The target was small ribosomal subunit protein uS9 from Treponema pallidum.

Target sequence: MKNLGIGTGRRKTAVARVCIRMGNGNVTVNRRDVGAYFPTAEQLRRVREPLFATANERRYDVIVNVYGGGLDGQAGACAHGIARALVRADASNQASLRAGGLLTRDSRMVERKKYGQRGARRRFQFSKR

Starting nanobody, numbered sequentially: QVQLVESGGGLVQPGGSLRLSCAASGFTISNYEMNWYRQVPGQGLEWVTSIMVSGSTGYADSVKGRFTVSRDNPKSTVSLQMNSLKPEDTGVYYCMADNLDDATDYHWGQGTQVTVSS

All structures, and all verdicts on whether binding rose, fell or held, were computed rather than measured.

## Design 1

Leu100Val, in CDR3, made the nanobody less likely to bind, by the model. Leucine had rested against the target's Thr8, Arg10, Arg84 and Arg105. Valine kept only the backbone hydrogen bond to Arg84, and the binder's Asp101 lost its salt bridge to Arg105. Valine was probably too short to span this surface. The starting design remained the running best.

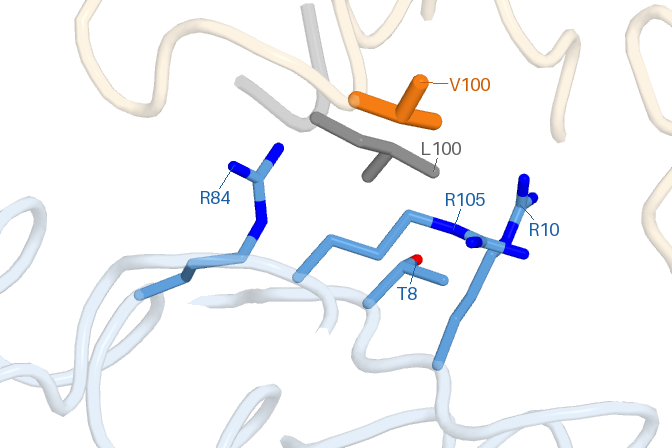
Leu100Val, with the old side chain gray, the new one orange, and target Thr8, Arg10, Arg84 and Arg105 blue. These views use one predicted model apiece and draw its polar contacts as dashes; a bond that most other predictions lack is treated as absent in the text.

## Design 2

With Leu100Glu, computed binding went down. Glutamate formed salt bridges with target Arg10 and Arg105 but gave up leucine's packing against Thr8, Arg84 and Arg105. The binder's Met52 and Ala103 also lost touch with target Arg10 and Val87, respectively. Charge pairing apparently could not replace broad nonpolar contact.

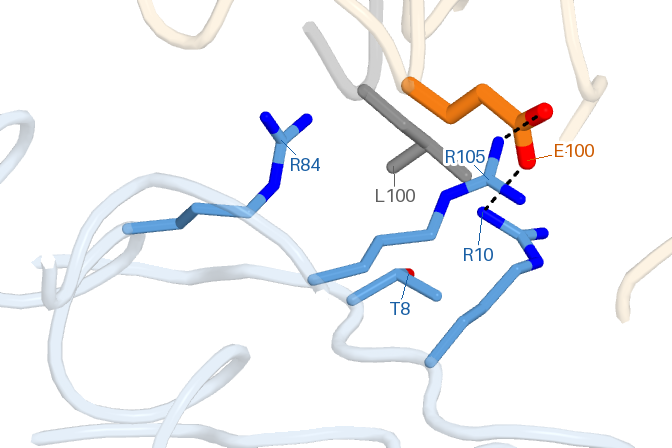
Leu100Glu with target Thr8, Arg10, Arg84 and Arg105.

## Design 3

Ser50Arg, in CDR2, lowered computed binding. Serine had hydrogen-bonded to target Arg17. Arginine bonded to target Tyr67 instead and brought its positive charge near target Arg10, while the binder's Glu33 lost its salt bridge to Arg17. Repulsion from this basic patch was a likely cause.

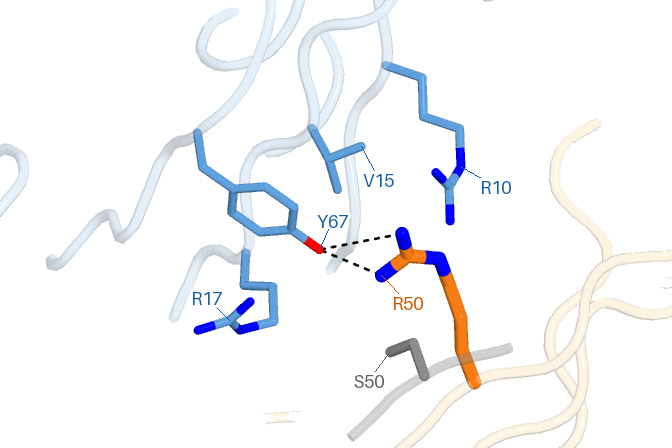
Ser50Arg beside target Arg10, Val15, Arg17 and Tyr67.

## Design 4

By the model, Tyr106Leu left the nanobody far less likely to bind. This CDR3 tyrosine had lain against Arg88 on a target helix, and the leucine variant could not be placed reliably on the target. Something particular to tyrosine seemed to matter, though there were no new contacts to inspect.

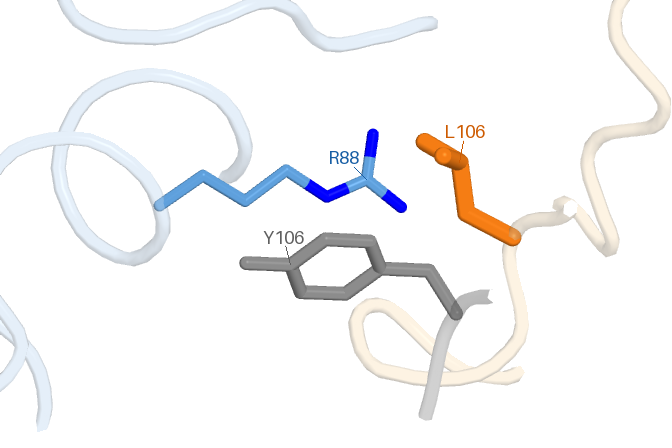
Tyr106Leu with target Arg88.

## Design 5

Ser50Asp sent computed binding sharply up. Where serine had offered a hydrogen bond to target Arg17, aspartate formed salt bridges with both Arg10 and Arg17 on the target's strands. The binder's Glu33 lost its bridge to Arg17, and its Leu100 came away from target Thr8 and Arg10. A short acidic side chain between the arginines seemed to outweigh those losses. This design became the running best, and Asp50 was carried forward.

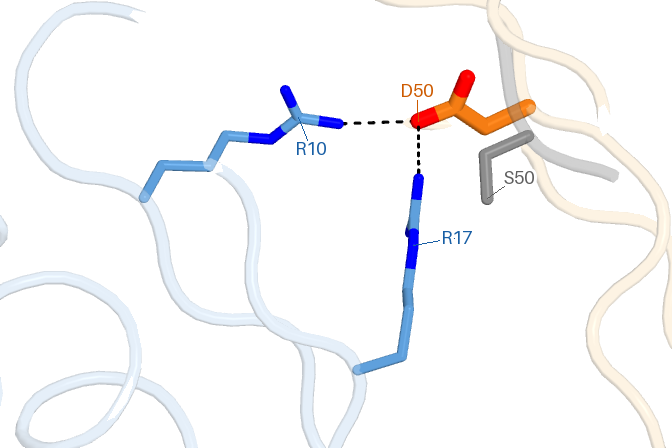
Ser50Asp with target Arg10 and Arg17.

## Design 6

Computed binding fell steeply with Ala103Val, in CDR3. Alanine had nestled against target Arg84 and Val87, with a backbone hydrogen bond to Arg88. Valine kept these contacts and also pressed on Arg88, but the nanobody shifted. Its framework picked up contacts with target Arg21 and Asn65, while its Asp50 lost the salt bridge to target Arg10. The extra bulk may have levered the binder out of position.

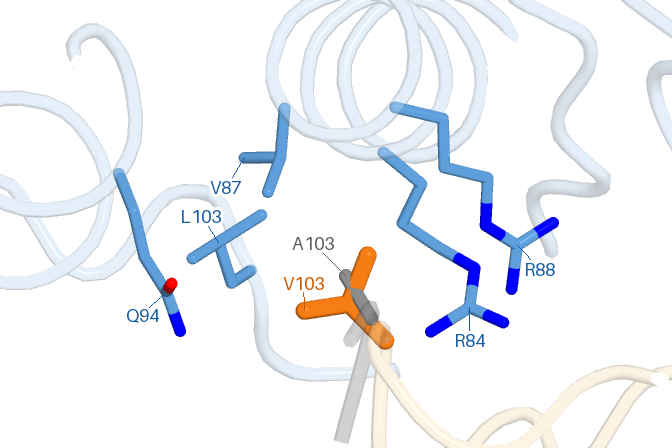
Ala103Val among target Arg84, Val87, Arg88, Gln94 and Leu103.

## Design 7

Met52Leu, in CDR2, left computed binding about the same. Leucine leaned on target Arg10 as methionine had, and the binder's Leu100 gained packing against target Arg84. Either nonpolar side chain appeared adequate, and the running best kept Met52.

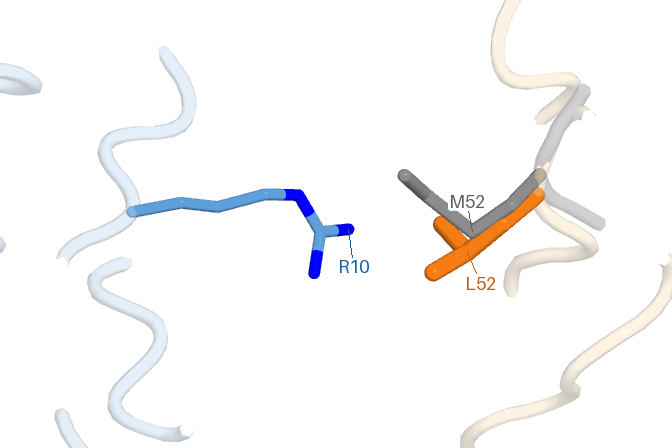
Met52Leu beside target Arg10.

## Design 8

Thr104Asn, in CDR3, made binding much less likely, by the model. Both residues only grazed target Val87 and Gln94, so local contacts did not explain the drop. Elsewhere, binder Leu100 gained packing against target Thr8, Arg10 and Arg105, but binder Asp50 lost its salt bridge to Arg10, a possible indirect cause.

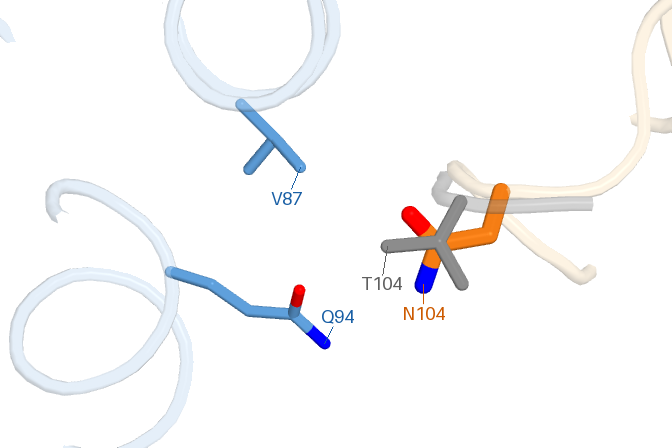
Thr104Asn with target Val87 and Gln94.

## Design 9

With Asp102Trp, in CDR3, computed binding went down. Aspartate had made only glancing contact with target Arg84. Tryptophan settled against target Arg98, and binder Leu100 gained contact with target Arg105. These gains did not account for the result, although removing a negative charge near so basic a surface may have been costly.

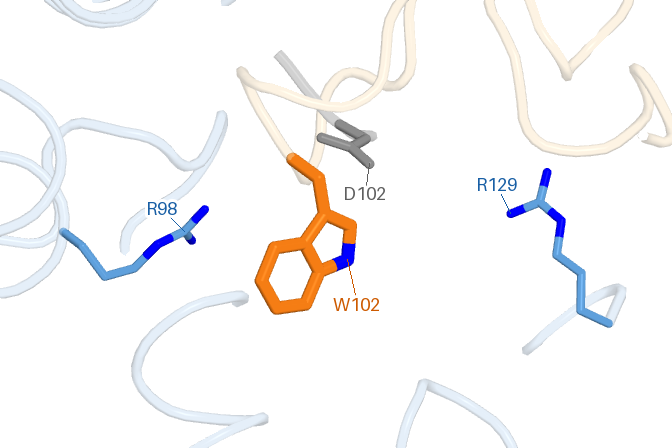
Asp102Trp with target Arg98 and Arg129.

## Design 10

Ala103His made the nanobody far less likely to bind, by the model. No dependable arrangement of the complex emerged. The imidazole ring probably could not fit where alanine had sat against target Arg84 and Val87.

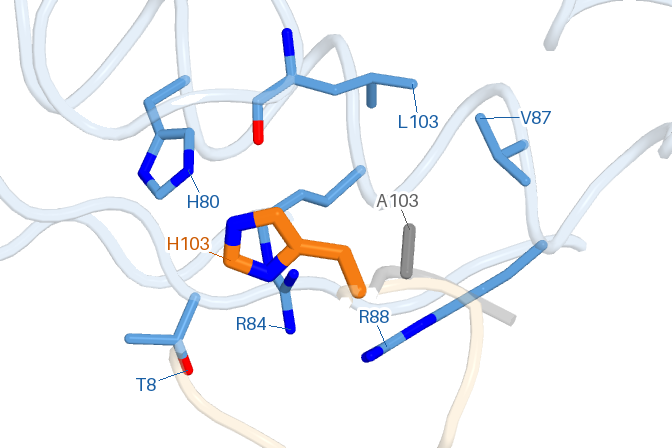
Ala103His laid onto the running best's pose, with target Thr8, His80, Arg84, Val87, Arg88 and Leu103.

## Design 11

Tyr106Phe brought computed binding far down. Phenylalanine lay against target Arg88 just as tyrosine had, so the contacts gave no explanation. Because the edit removed only a hydroxyl, the result suggested that an aromatic ring alone was not enough.

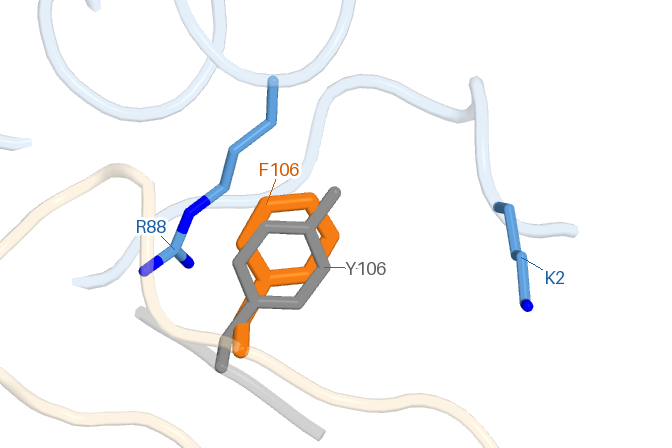
Tyr106Phe with target Lys2 and Arg88.

## Design 12

After Ala103Ser, computed binding dropped sharply. The variant had no trustworthy placement on the target. Serine is only slightly larger than alanine, so polarity may have mattered as well as size, with a hydroxyl poorly suited to the nonpolar contact at target Val87.

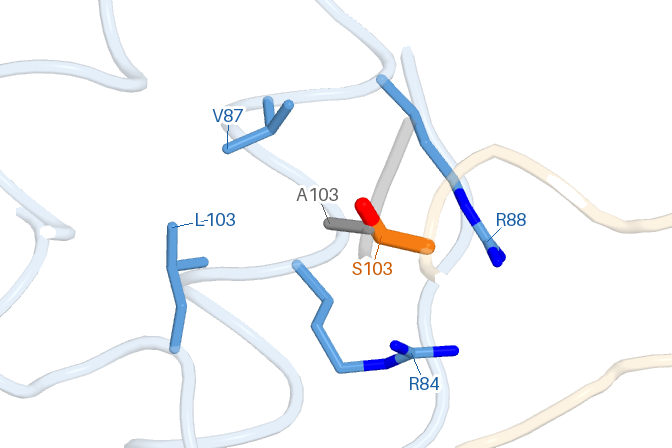
Ala103Ser among target Arg84, Val87, Arg88 and Leu103.

## Design 13

The Tyr106Asp design was much less likely to bind, by the model. Aspartate could in principle have paired with target Arg88, but no reliable complex was predicted. An opposite charge seemed no substitute for tyrosine's broad contact with that arginine.

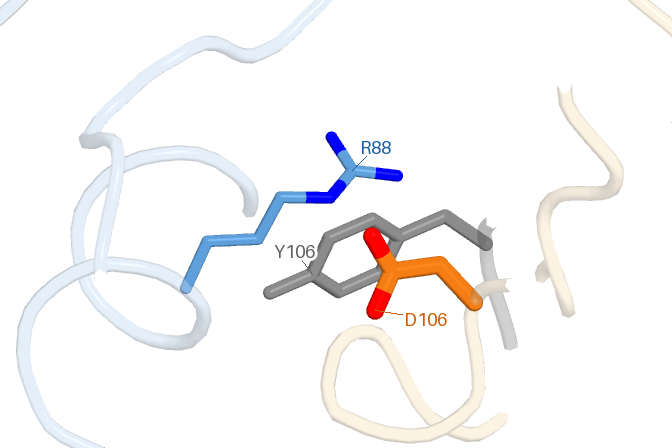
Tyr106Asp beside target Arg88.

## Design 14

Computed binding was essentially unchanged by Thr104Ile. Isoleucine, like threonine, merely brushed target Val87 and Gln94. Both branch at the beta carbon and asparagine does not, so this position may have served to shape the loop. The running best kept Thr104.

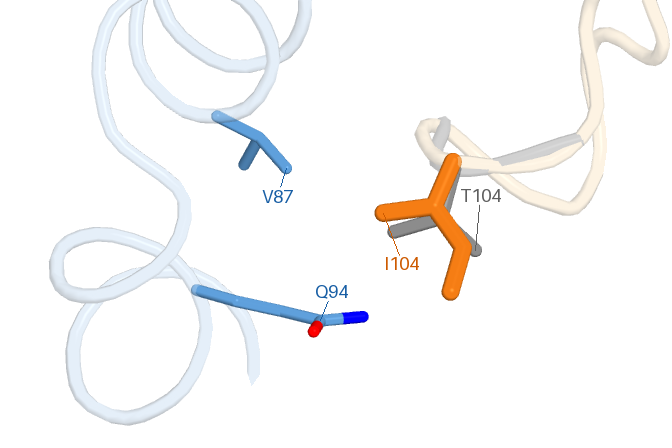
Thr104Ile with target Val87 and Gln94.

## Design 15

Leu100Met made the nanobody more likely to bind, by the model. In the running best, with Asp50 present, leucine had retained only its backbone hydrogen bond to target Arg84. Methionine kept that bond and restored packing against target Thr8, Arg10, Arg84 and Arg105. Its longer, flexible chain probably reached a surface that leucine no longer did. This design, carrying Ser50Asp/Leu100Met, became the running best.

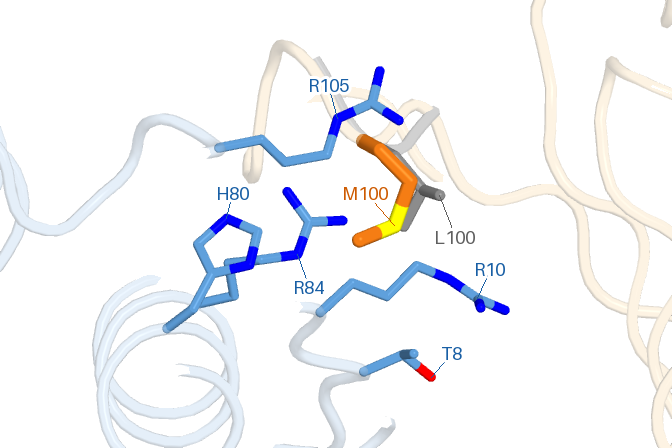
Leu100Met among target Thr8, Arg10, His80, Arg84 and Arg105.

## Design 16

Met100Asn lowered computed binding. Asparagine held the backbone bond to target Arg84 and still touched Arg105, but lost the packing against Thr8, Arg10 and Arg84. Together with valine and glutamate, it pointed to a preference for both reach and nonpolar character.

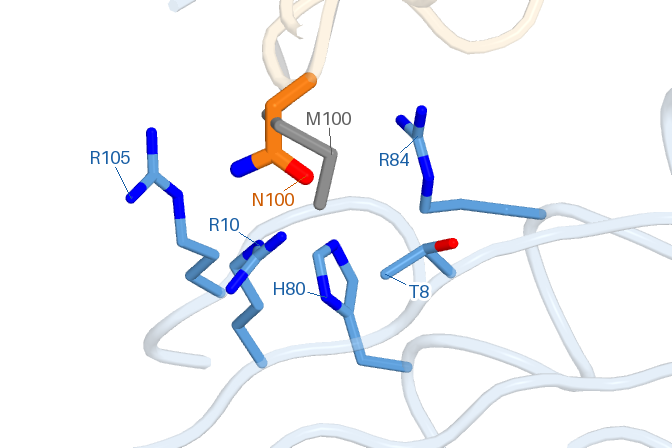
Met100Asn among target Thr8, Arg10, His80, Arg84 and Arg105.

## Design 17

With Asp98Gln, in CDR3, computed binding fell a long way. Aspartate had formed salt bridges with target Arg84 and Arg88, a helical turn apart, and the glutamine variant could not be positioned with confidence. A neutral amide cannot form such bridges, which had probably anchored the loop.

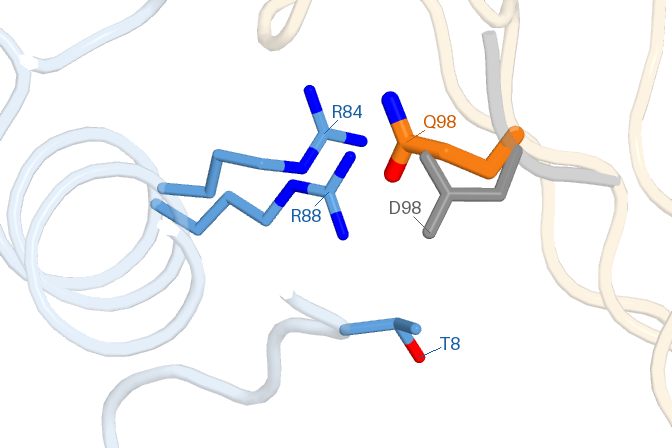
Asp98Gln laid onto the running best's pose, with target Thr8, Arg84 and Arg88.

## Design 18

Ala103Glu left binding far less likely, by the model. Glutamate preserved alanine's contacts and added packing against target Leu103, a hydrogen bond to target Gln94 and a salt bridge to target Arg98. The contacts therefore did not explain the loss. Confining a large, charged side chain in a partly nonpolar site may have cost more than they returned.

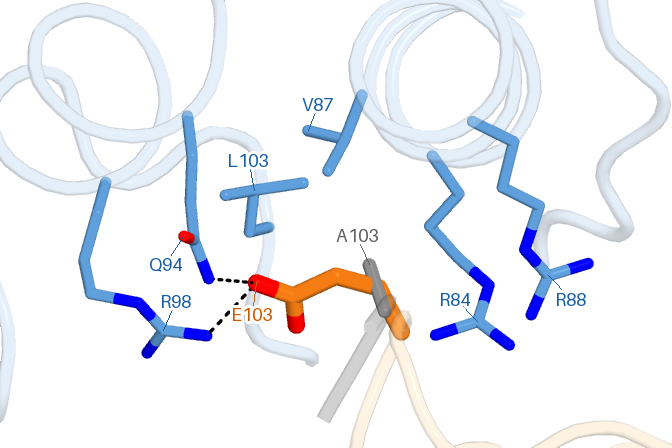
Ala103Glu among target Arg84, Val87, Arg88, Gln94, Arg98 and Leu103.

## The overall best

The best design was Ser50Asp/Leu100Met. By the model, it was far more likely to bind than the starting nanobody, and its interface was predicted with confidence.

Final sequence: QVQLVESGGGLVQPGGSLRLSCAASGFTISNYEMNWYRQVPGQGLEWVTDIMVSGSTGYADSVKGRFTVSRDNPKSTVSLQMNSLKPEDTGVYYCMADNMDDATDYHWGQGTQVTVSS

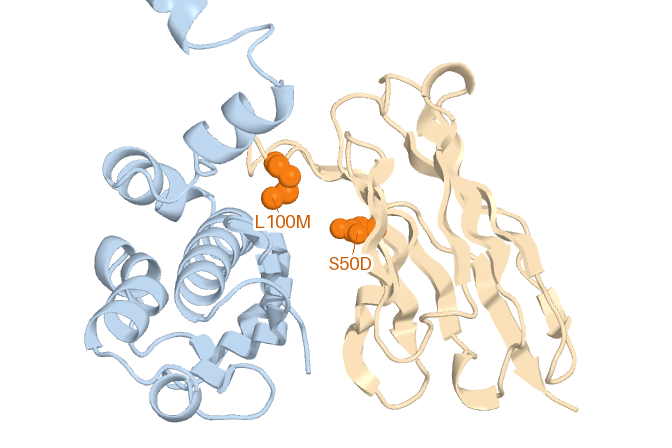
The final complex, with the target pale blue, the binder pale orange, and the side chains changed by Ser50Asp/Leu100Met as orange spheres.

## What the predictions favored

The predictions favored well-placed acids against this arginine-rich surface: binder Asp50 facing target Arg10 and Arg17, and binder Asp98 facing target Arg84 and Arg88. They also favored a long, flexible, nonpolar methionine at binder position 100, a small alanine at 103 against the target helix, and tyrosine, hydroxyl included, at 106. Position 52 accepted methionine or leucine, and 104 threonine or isoleucine. Binder Glu33 paired with target Arg10, framework Tyr37 and Trp108 covered target Ile6, and framework Trp47 lay against target Arg17, but none of these was varied.

The binder edits to avoid were a positive charge at 50, a neutral amide at 98, short or polar side chains at 100, tryptophan at 102, added bulk or polarity at 103, and asparagine at 104. Acids at 100, 103 and 106 all lowered computed binding, so matching the target's charge seemed to help only where the side chain also suited the site.